Side-chain changes in a minibinder against a bacterial ATPase

The starting design was a 79-residue minibinder that laid a four-stranded sheet across a largely hydrophobic surface of a bacterial ATPase, whose sequence here may represent a single domain. All structures and outcomes below come from computational prediction, and real binding could differ.

Target sequence: MKQTTWSDEGYTLHHYRDKDQDEVDIVVEDEHGALVGIEVKASATVHANDFKGMRKLLDTCGDDLKLGIVMYDGTKVVPFGDRLFAAPMSCLWV

Starting design: PKYDVEVEELKDKNGNVKGHLLALYDKEEKKIEMVALIGFEGGKPFRVYMGPLTEEQYEKLKNLDFEEAVEEFKKIISQ

Predicted structure:
């Protein structure tokens, strides 16, 4: 598992990757240990496989993972489990 | 599912979308559980804020540009 950390305005950023190459691009940790996972996918479609890394993170961190989000080039918010969502990212091209 | 997410665009002063507000909504309690503000640069997240906000605070953020929303969010979570 590879983990990269830096601090910005009281937040710690991590990169999560397990041995099976499942990953979450950015995991943000606040001062209280609460986590938000963020992926960006340059595609108009999203599938359950896109959440493999998020689900592994959720299994590892439990209730500390407050929100797992995959930003994609679609038009709808799509649930992929409790606190796991795909959401449109209109600024994907900037 | 117990939760939904609402997504709102935040634009810079030039009208370009610079980030998003994401409100995690608890459908059973009919309340916002938390709000995240995610700023993007070159299609990648570069700045995140999160915390429990009231509906009134969330609504205020929705009416601000990106830079204003960042400053207001920081004020809310530092109280």
């Amino acid at each position: 598992m590879k983990q990269t950390t830096w601090s910005d305005e009281g937040y710690t950023l991590h990169h999560y990757r397990d041995k099976d190459q499942d990953e979450v691009d950015i995991v943000v940790e606040d001062e209280h240990g609460a986590l938000v996972g963020i992926e960006v996918k340059a595609s108009a479609t999203v599938h359950a496989n896109d959440f493999k890394g998020m689900r592994k993170l959720l299994d590892t961190c439990g209730d500390d993972l407050k929100l797992g989000i995959v930003m994609y080039d679609g038009t709808k918010v799509v649930p992929f489990g409790d606190r796991l969502f795909a959401a449109p990212m209109s600024c994907l091209w900037v | 599912p117990k939760y939904d997410v609402e997504v709102e665009e935040l634009k810079d002063k030039n009208g370009n979308v610079k980030g998003h507000l994401l409100a995690l909504y608890d459908k059973e309690e009919k309340k916002i559980e938390m709000v995240a503000l995610i700023g993007f640069e070159g299609g990648k997240p570069f700045r995140v804020y999160m915390g429990p906000l009231t509906e009134e605070q969330y609504e205020k953020l929705k009416n601000l540009d990106f830079e204003e929303a960042v400053e207001e969010f920081k004020k809310i979570i530092s109280q």

The binder's first strand lay along target Val77, Asp82, Arg83 and Phe85, and its middle strands covered target Val36, Ile38, Ile69, Met71 and Met89. Its fourth strand ran past target Ile26 and Val28 to Tyr11, which formed a hydrogen bond with the backbone of binder Met50. Binder Lys74, on the second helix, made a salt bridge with target Glu9. Each variant was made from the best design so far and compared with it.

M50L, on the fourth strand, scored below the starting design and was dropped. Leucine kept the backbone hydrogen bond to target Tyr11 and still touched Val28 and Val36, but lost methionine's contacts with Glu29 and Asp30. The shorter, branched side chain probably could not reach across this part of the site.

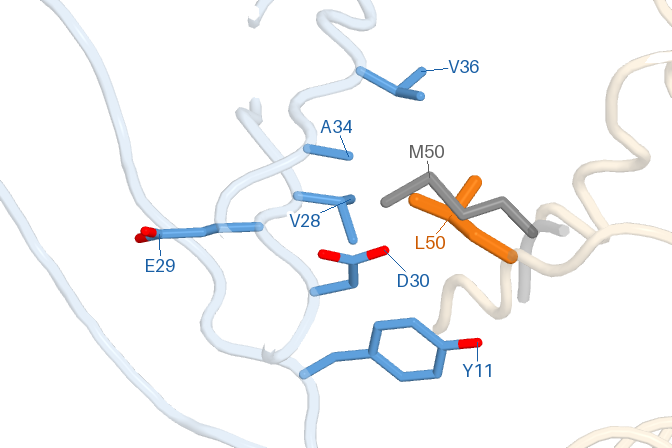
M50L among target Tyr11, Val28, Glu29, Asp30 and Val36, with the old side chain gray, the new one orange and the target's residues blue. Throughout, dashed lines are the polar contacts of just the one model drawn; the text follows the consensus of the predictions, so the two can differ.

L22H, on the second strand, also scored below the starting design and was discarded. Histidine retained leucine's contact with target Ile69 and added Met71, while binder His20 lost touch with target Met89. Placing a polar ring among nonpolar side chains may have cost more than the added contact returned.

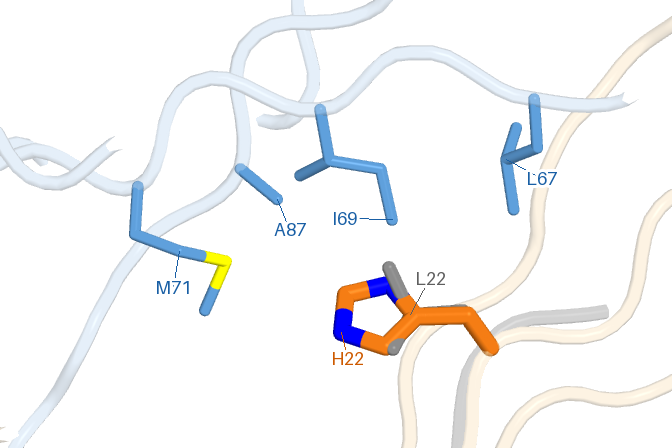
L22H near target Leu67, Ile69, Met71 and Ala87.

V5L scored above the starting design and became the best design so far. On the first strand, valine had touched only target Phe85, whereas leucine also reached Leu67 and Val77. The extra carbon apparently filled a hydrophobic space that valine had left open.

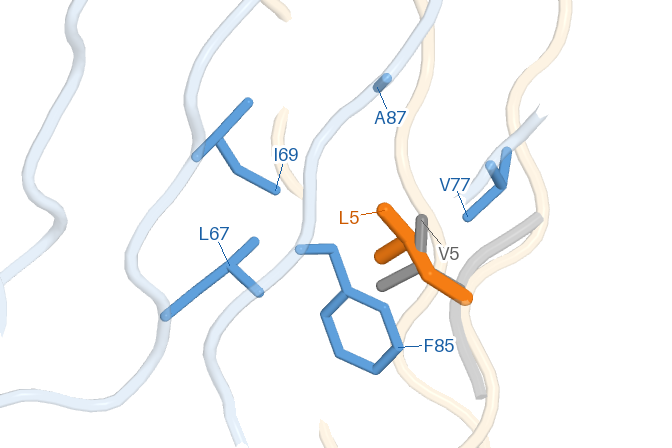
V5L with target Leu67, Val77 and Phe85.

L5Y scored far below the best design so far, and the complex could no longer be predicted with confidence. The space that held leucine between target Leu67, Val77 and Phe85 may have been too tight for a rigid ring and a poor place for a hydroxyl. Leu5 stayed in the binder.

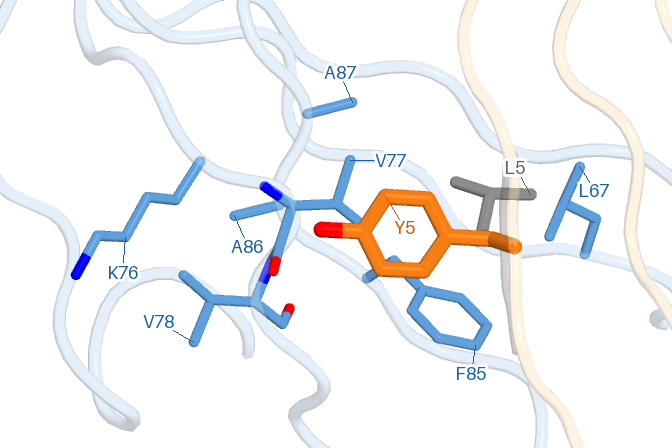
L5Y laid onto the earlier design's pose, near target Leu67, Val77, Phe85 and Ala87.

With L22F, the variant scored about level with the best design so far and was not kept. Like histidine, phenylalanine touched target Ile69 and Met71, and elsewhere binder Pro45 lost its contact with target Val40. That this ring was tolerated suggested that histidine's difficulty had been polarity more than shape.

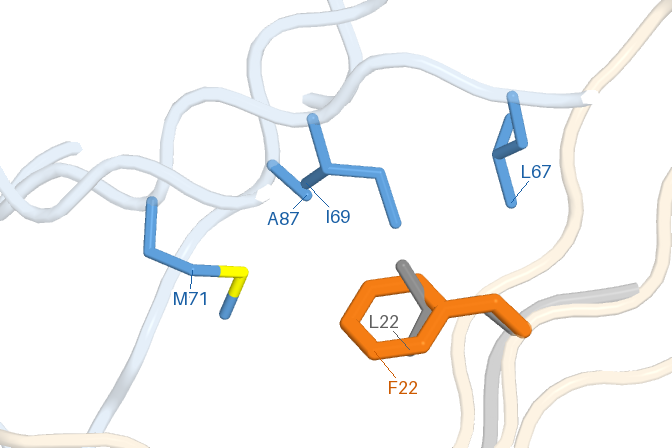
L22F beside target Ile69 and Met71.

V48I made no appreciable difference, so valine remained. On the fourth strand, both side chains rested against target Val28 and Ile38, and the added methyl group found no new partner.

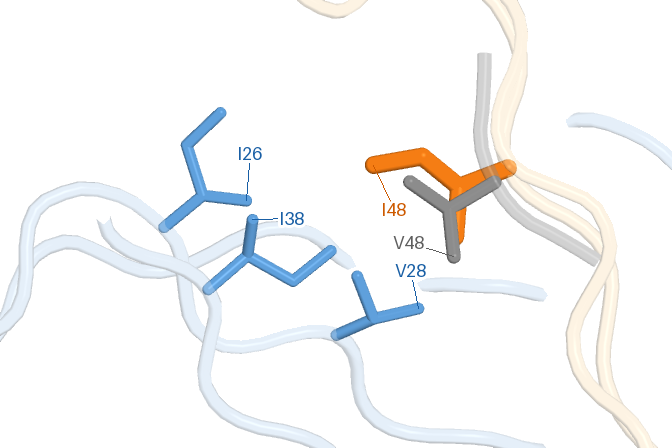
V48I with target Ile26, Val28 and Ile38.

A variant combining L22F, F40A, P45I and V48I scored above the best design so far, and all four changes were carried forward. Binder Phe22 now reached target Ala87 and Met89 as well as Ile69. On the third strand, Phe40 had covered target Met71 and Met89, while its replacement, Ala40, sat against Cys91 and Leu92. Binder Ile45 met target Met71, where proline had touched Ile26 and Val40, and binder Ile48 added target Trp6 and Ile26 to the contacts valine had made.

Elsewhere, binder Gly43 gained a backbone-to-backbone hydrogen bond with target Leu92, binder Leu24 reached target Leu67, and binder Ile38 reached target Met89. Binder His20 lost target Met71, and binder Met50 lost target Glu29. Removing the large ring at position 40 may have let its neighbours settle differently, but no single change could be credited. L22F and V48I had each been neutral alone, and the other two were not separated.

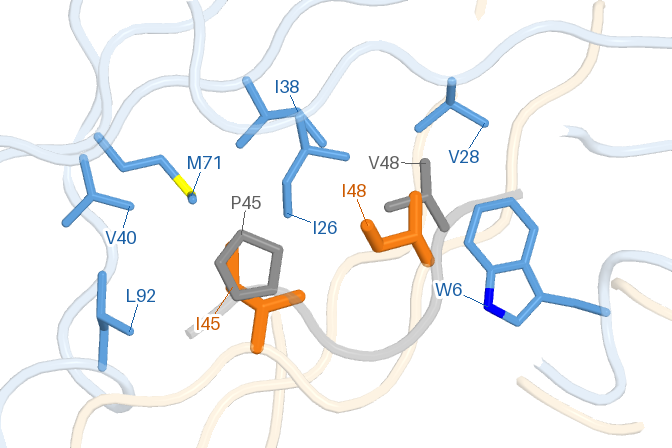
V48I and P45I with target Trp6, Ile26, Val28, Ile38, Val40 and Met71.

D4S scored much the same as the best design so far and was left out. Aspartate and serine both only grazed target Phe85, so the charge at this first-strand position seemed to matter little.

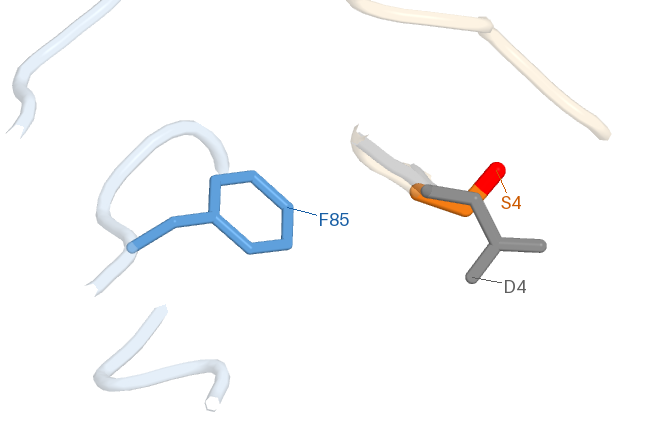
D4S near target Phe85.

Y49L likewise scored neither above nor below the best design so far, and tyrosine was retained. It had lain against target Glu9 and Tyr11, while leucine touched only Glu9. The aromatic contact with Tyr11 was apparently dispensable.

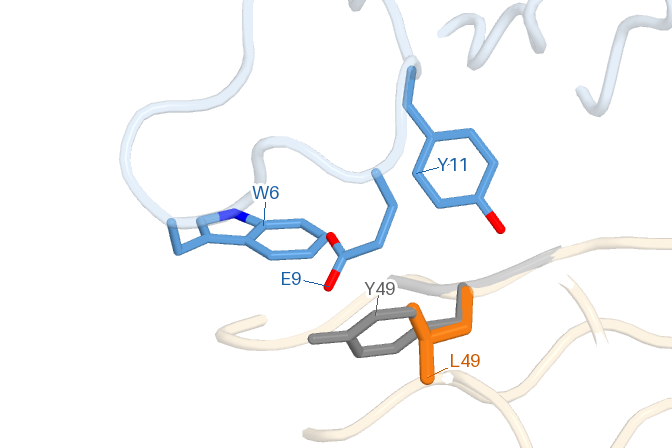
Y49L near target Trp6, Glu9 and Tyr11.

Together, Y3F, F22K, E41R and I48S scored far below the best design so far, gave no reliable placement of the binder, and were discarded. Binder Tyr3 had touched target Asp82 and Arg83, and binder Glu41 had only brushed target Cys91 and Val94. The likelier causes were a charged lysine where Phe22 had met target Ile69, Ala87 and Met89, and a small polar serine where Ile48 had covered target Trp6, Ile26, Val28 and Ile38. Their separate effects remained unknown.

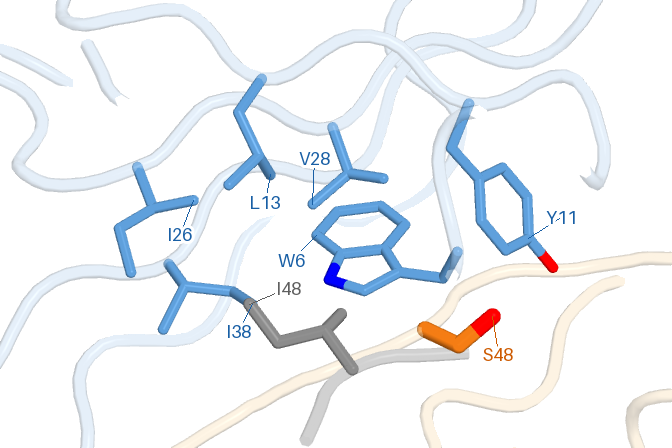
I48S laid onto the earlier design's pose, with target Trp6, Ile26, Val28 and Ile38.

M50F scored about even with the best design so far and was not adopted. Phenylalanine kept the backbone hydrogen bond and matched methionine's contacts, which by then were target Tyr11, Val28, Asp30, Ala34, Leu35 and Val36. A few contacts shifted elsewhere. Taken with M50L, this suggested that the position needed a hydrophobic side chain with enough reach, whether flexible or aromatic.

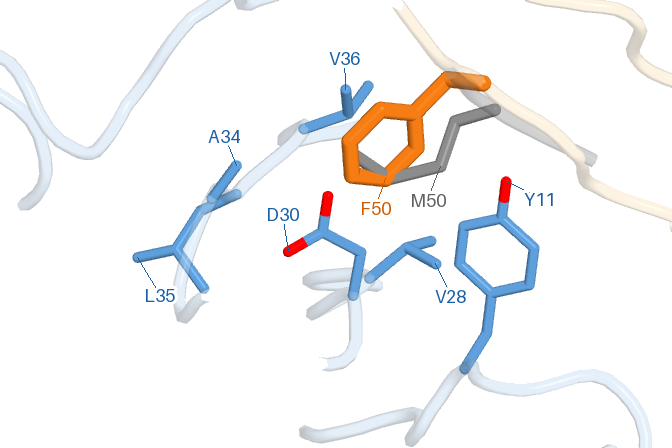
M50F among target Tyr11, Val28, Asp30, Ala34, Leu35 and Val36.

G43L, in the loop between the third and fourth strands, scored far below the best design so far, so glycine stayed. Leucine touched target Val40 and Ala42, but the backbone hydrogen bond to Leu92 disappeared. Binder Phe22 and Ile38 both lost target Met89, with Phe22 gaining Met71, and binder Leu24 lost target Leu67. Glycine allows turns that other residues adopt poorly, and a bulky replacement may have distorted the loop or displaced the neighbouring sheet.

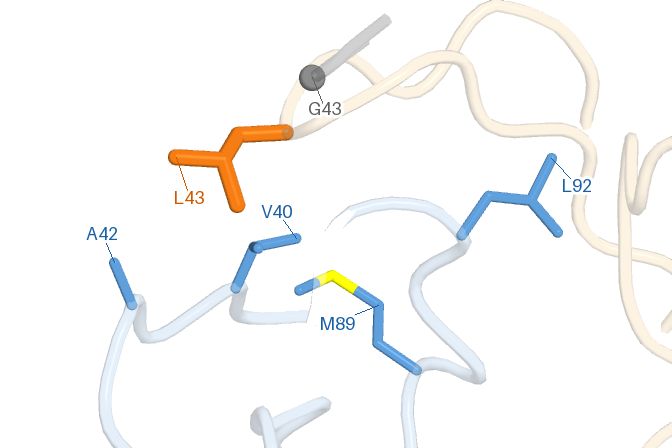
G43L near target Val40, Ala42, Met89 and Leu92.

The combination of L5F, K18E, I38L and G43L scored far below the best design so far and was dropped, with no dependable model of the complex. G43L had been very costly alone and might have accounted for much of this. A ring at position 5 may also have crowded target Leu67, Val77 and Phe85, as suspected for tyrosine. Nothing separate could be learned about the charge reversal at binder Lys18, on the fringe near target Cys91, or about reshaping binder Ile38, which had met target Ile38 and Met89.

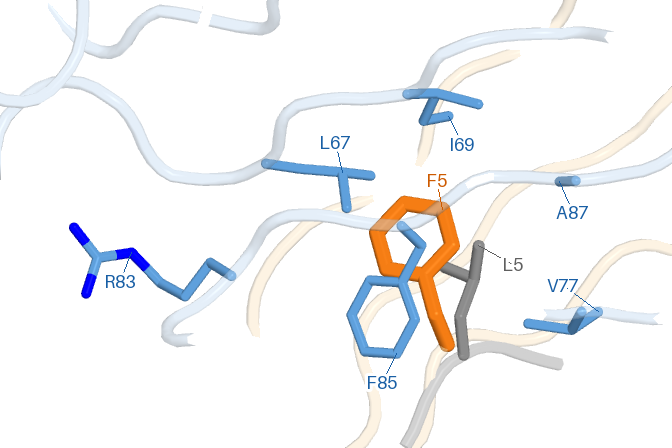
L5F laid onto the earlier design's pose, with target Leu67, Ile69, Val77 and Phe85.

For I45L the result was essentially a tie, and isoleucine was kept. Leucine preserved the contact with target Met71 and added Leu92, amid small shifts elsewhere. The hydrogen bond from binder Gly43 to target Leu92 vanished here without an overall penalty, so its loss alone was unlikely to explain G43L.

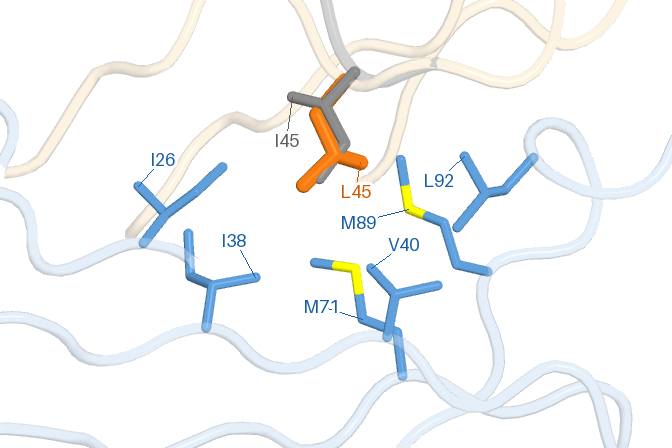
I45L with target Met71, Met89 and Leu92.

H20N, on the second strand, scored above the best design so far and took its place. Histidine had simply rested against target Met89. Asparagine kept that contact and formed a hydrogen bond to the backbone of target Pro88, which its short amide side chain seemed well placed to reach. Binder Phe22 also gained target Met71, while the Leu24 contact with target Leu67 and the Gly43 bond to target Leu92 were lost.

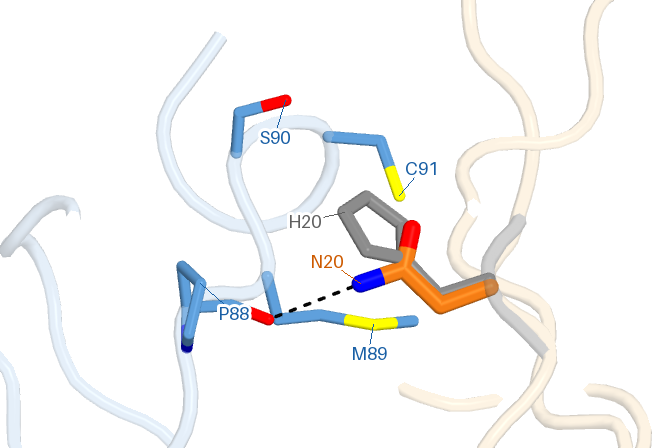
H20N beside target Pro88, Met89, Ser90 and Cys91.

K18A scored on a par with the best design so far and was not carried forward. Neither lysine nor alanine did more than skim target Cys91, which suggested that the long, charged side chain added little to the interface.

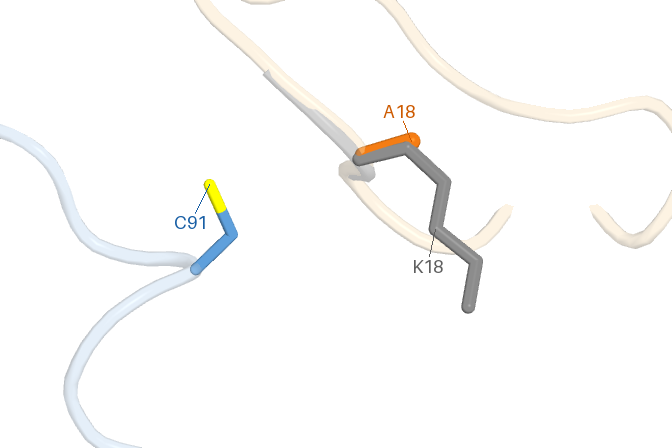
K18A near target Cys91.

N20V scored below the best design so far, leaving asparagine in place. Valine still touched target Met89, but its side chain could not form the hydrogen bond to Pro88. Binder Phe22 also lost target Met89, although binder Leu24 regained target Leu67. Since histidine and valine both lacked the bond and both trailed asparagine, that polar contact was the likely source of its advantage.

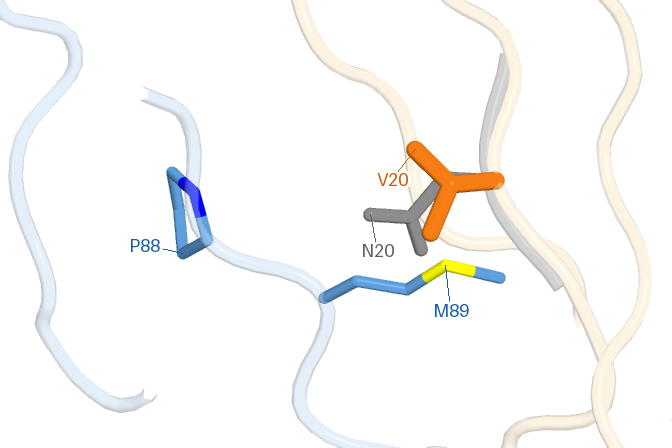
N20V beside target Pro88 and Met89.

D4E left the score about where it was and was not kept. Glutamate, like aspartate and serine, made only glancing contact with target Phe85, consistent with a position peripheral to the interface.

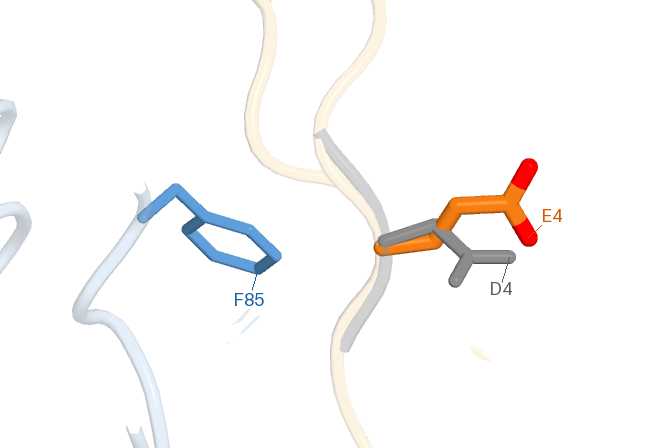
D4E near target Phe85.

The best design overall carried V5L, H20N, L22F, F40A, P45I and V48I. It scored far above the starting design, and its interface was predicted with confidence.

Final design: PKYDLEVEELKDKNGNVKGNLFALYDKEEKKIEMVALIGAEGGKIFRIYMGPLTEEQYEKLKNLDFEEAVEEFKKIISQ

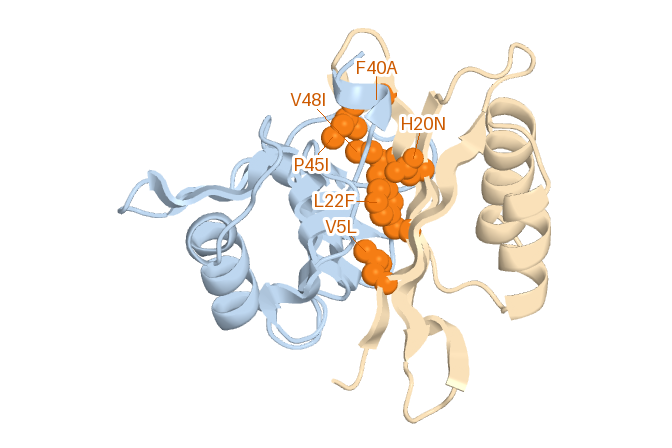
The whole final complex, with the target pale blue, the binder pale orange and the side chains that differ from the start shown as orange spheres.

For this target, the predictions favored a closely fitted hydrophobic sheet with a few well-placed hydrogen bonds. Binder position 5 did best with a medium aliphatic side chain, leucine, between target Leu67, Val77 and Phe85. Position 20 favored asparagine, bonding to the backbone of target Pro88, and position 22 suited a nonpolar residue over target Ile69 and Met71. Position 50 needed the reach of methionine or phenylalanine between target Tyr11, Asp30 and Val36. Phe22, Ala40, Ile45 and Ile48 were favored as a set, with Ile45 against target Met71 and Ile48 over target Ile26, Val28 and Ile38. Positions 4, 18 and 49 tolerated the single changes tried.

The predictions argued against tyrosine at binder position 5, histidine at 22, valine at 20, leucine at 50 and replacing the loop's Gly43 with bulky leucine. Phenylalanine at 5, lysine at 22 and serine at 48 also looked unfavorable, though that evidence came only from combined changes.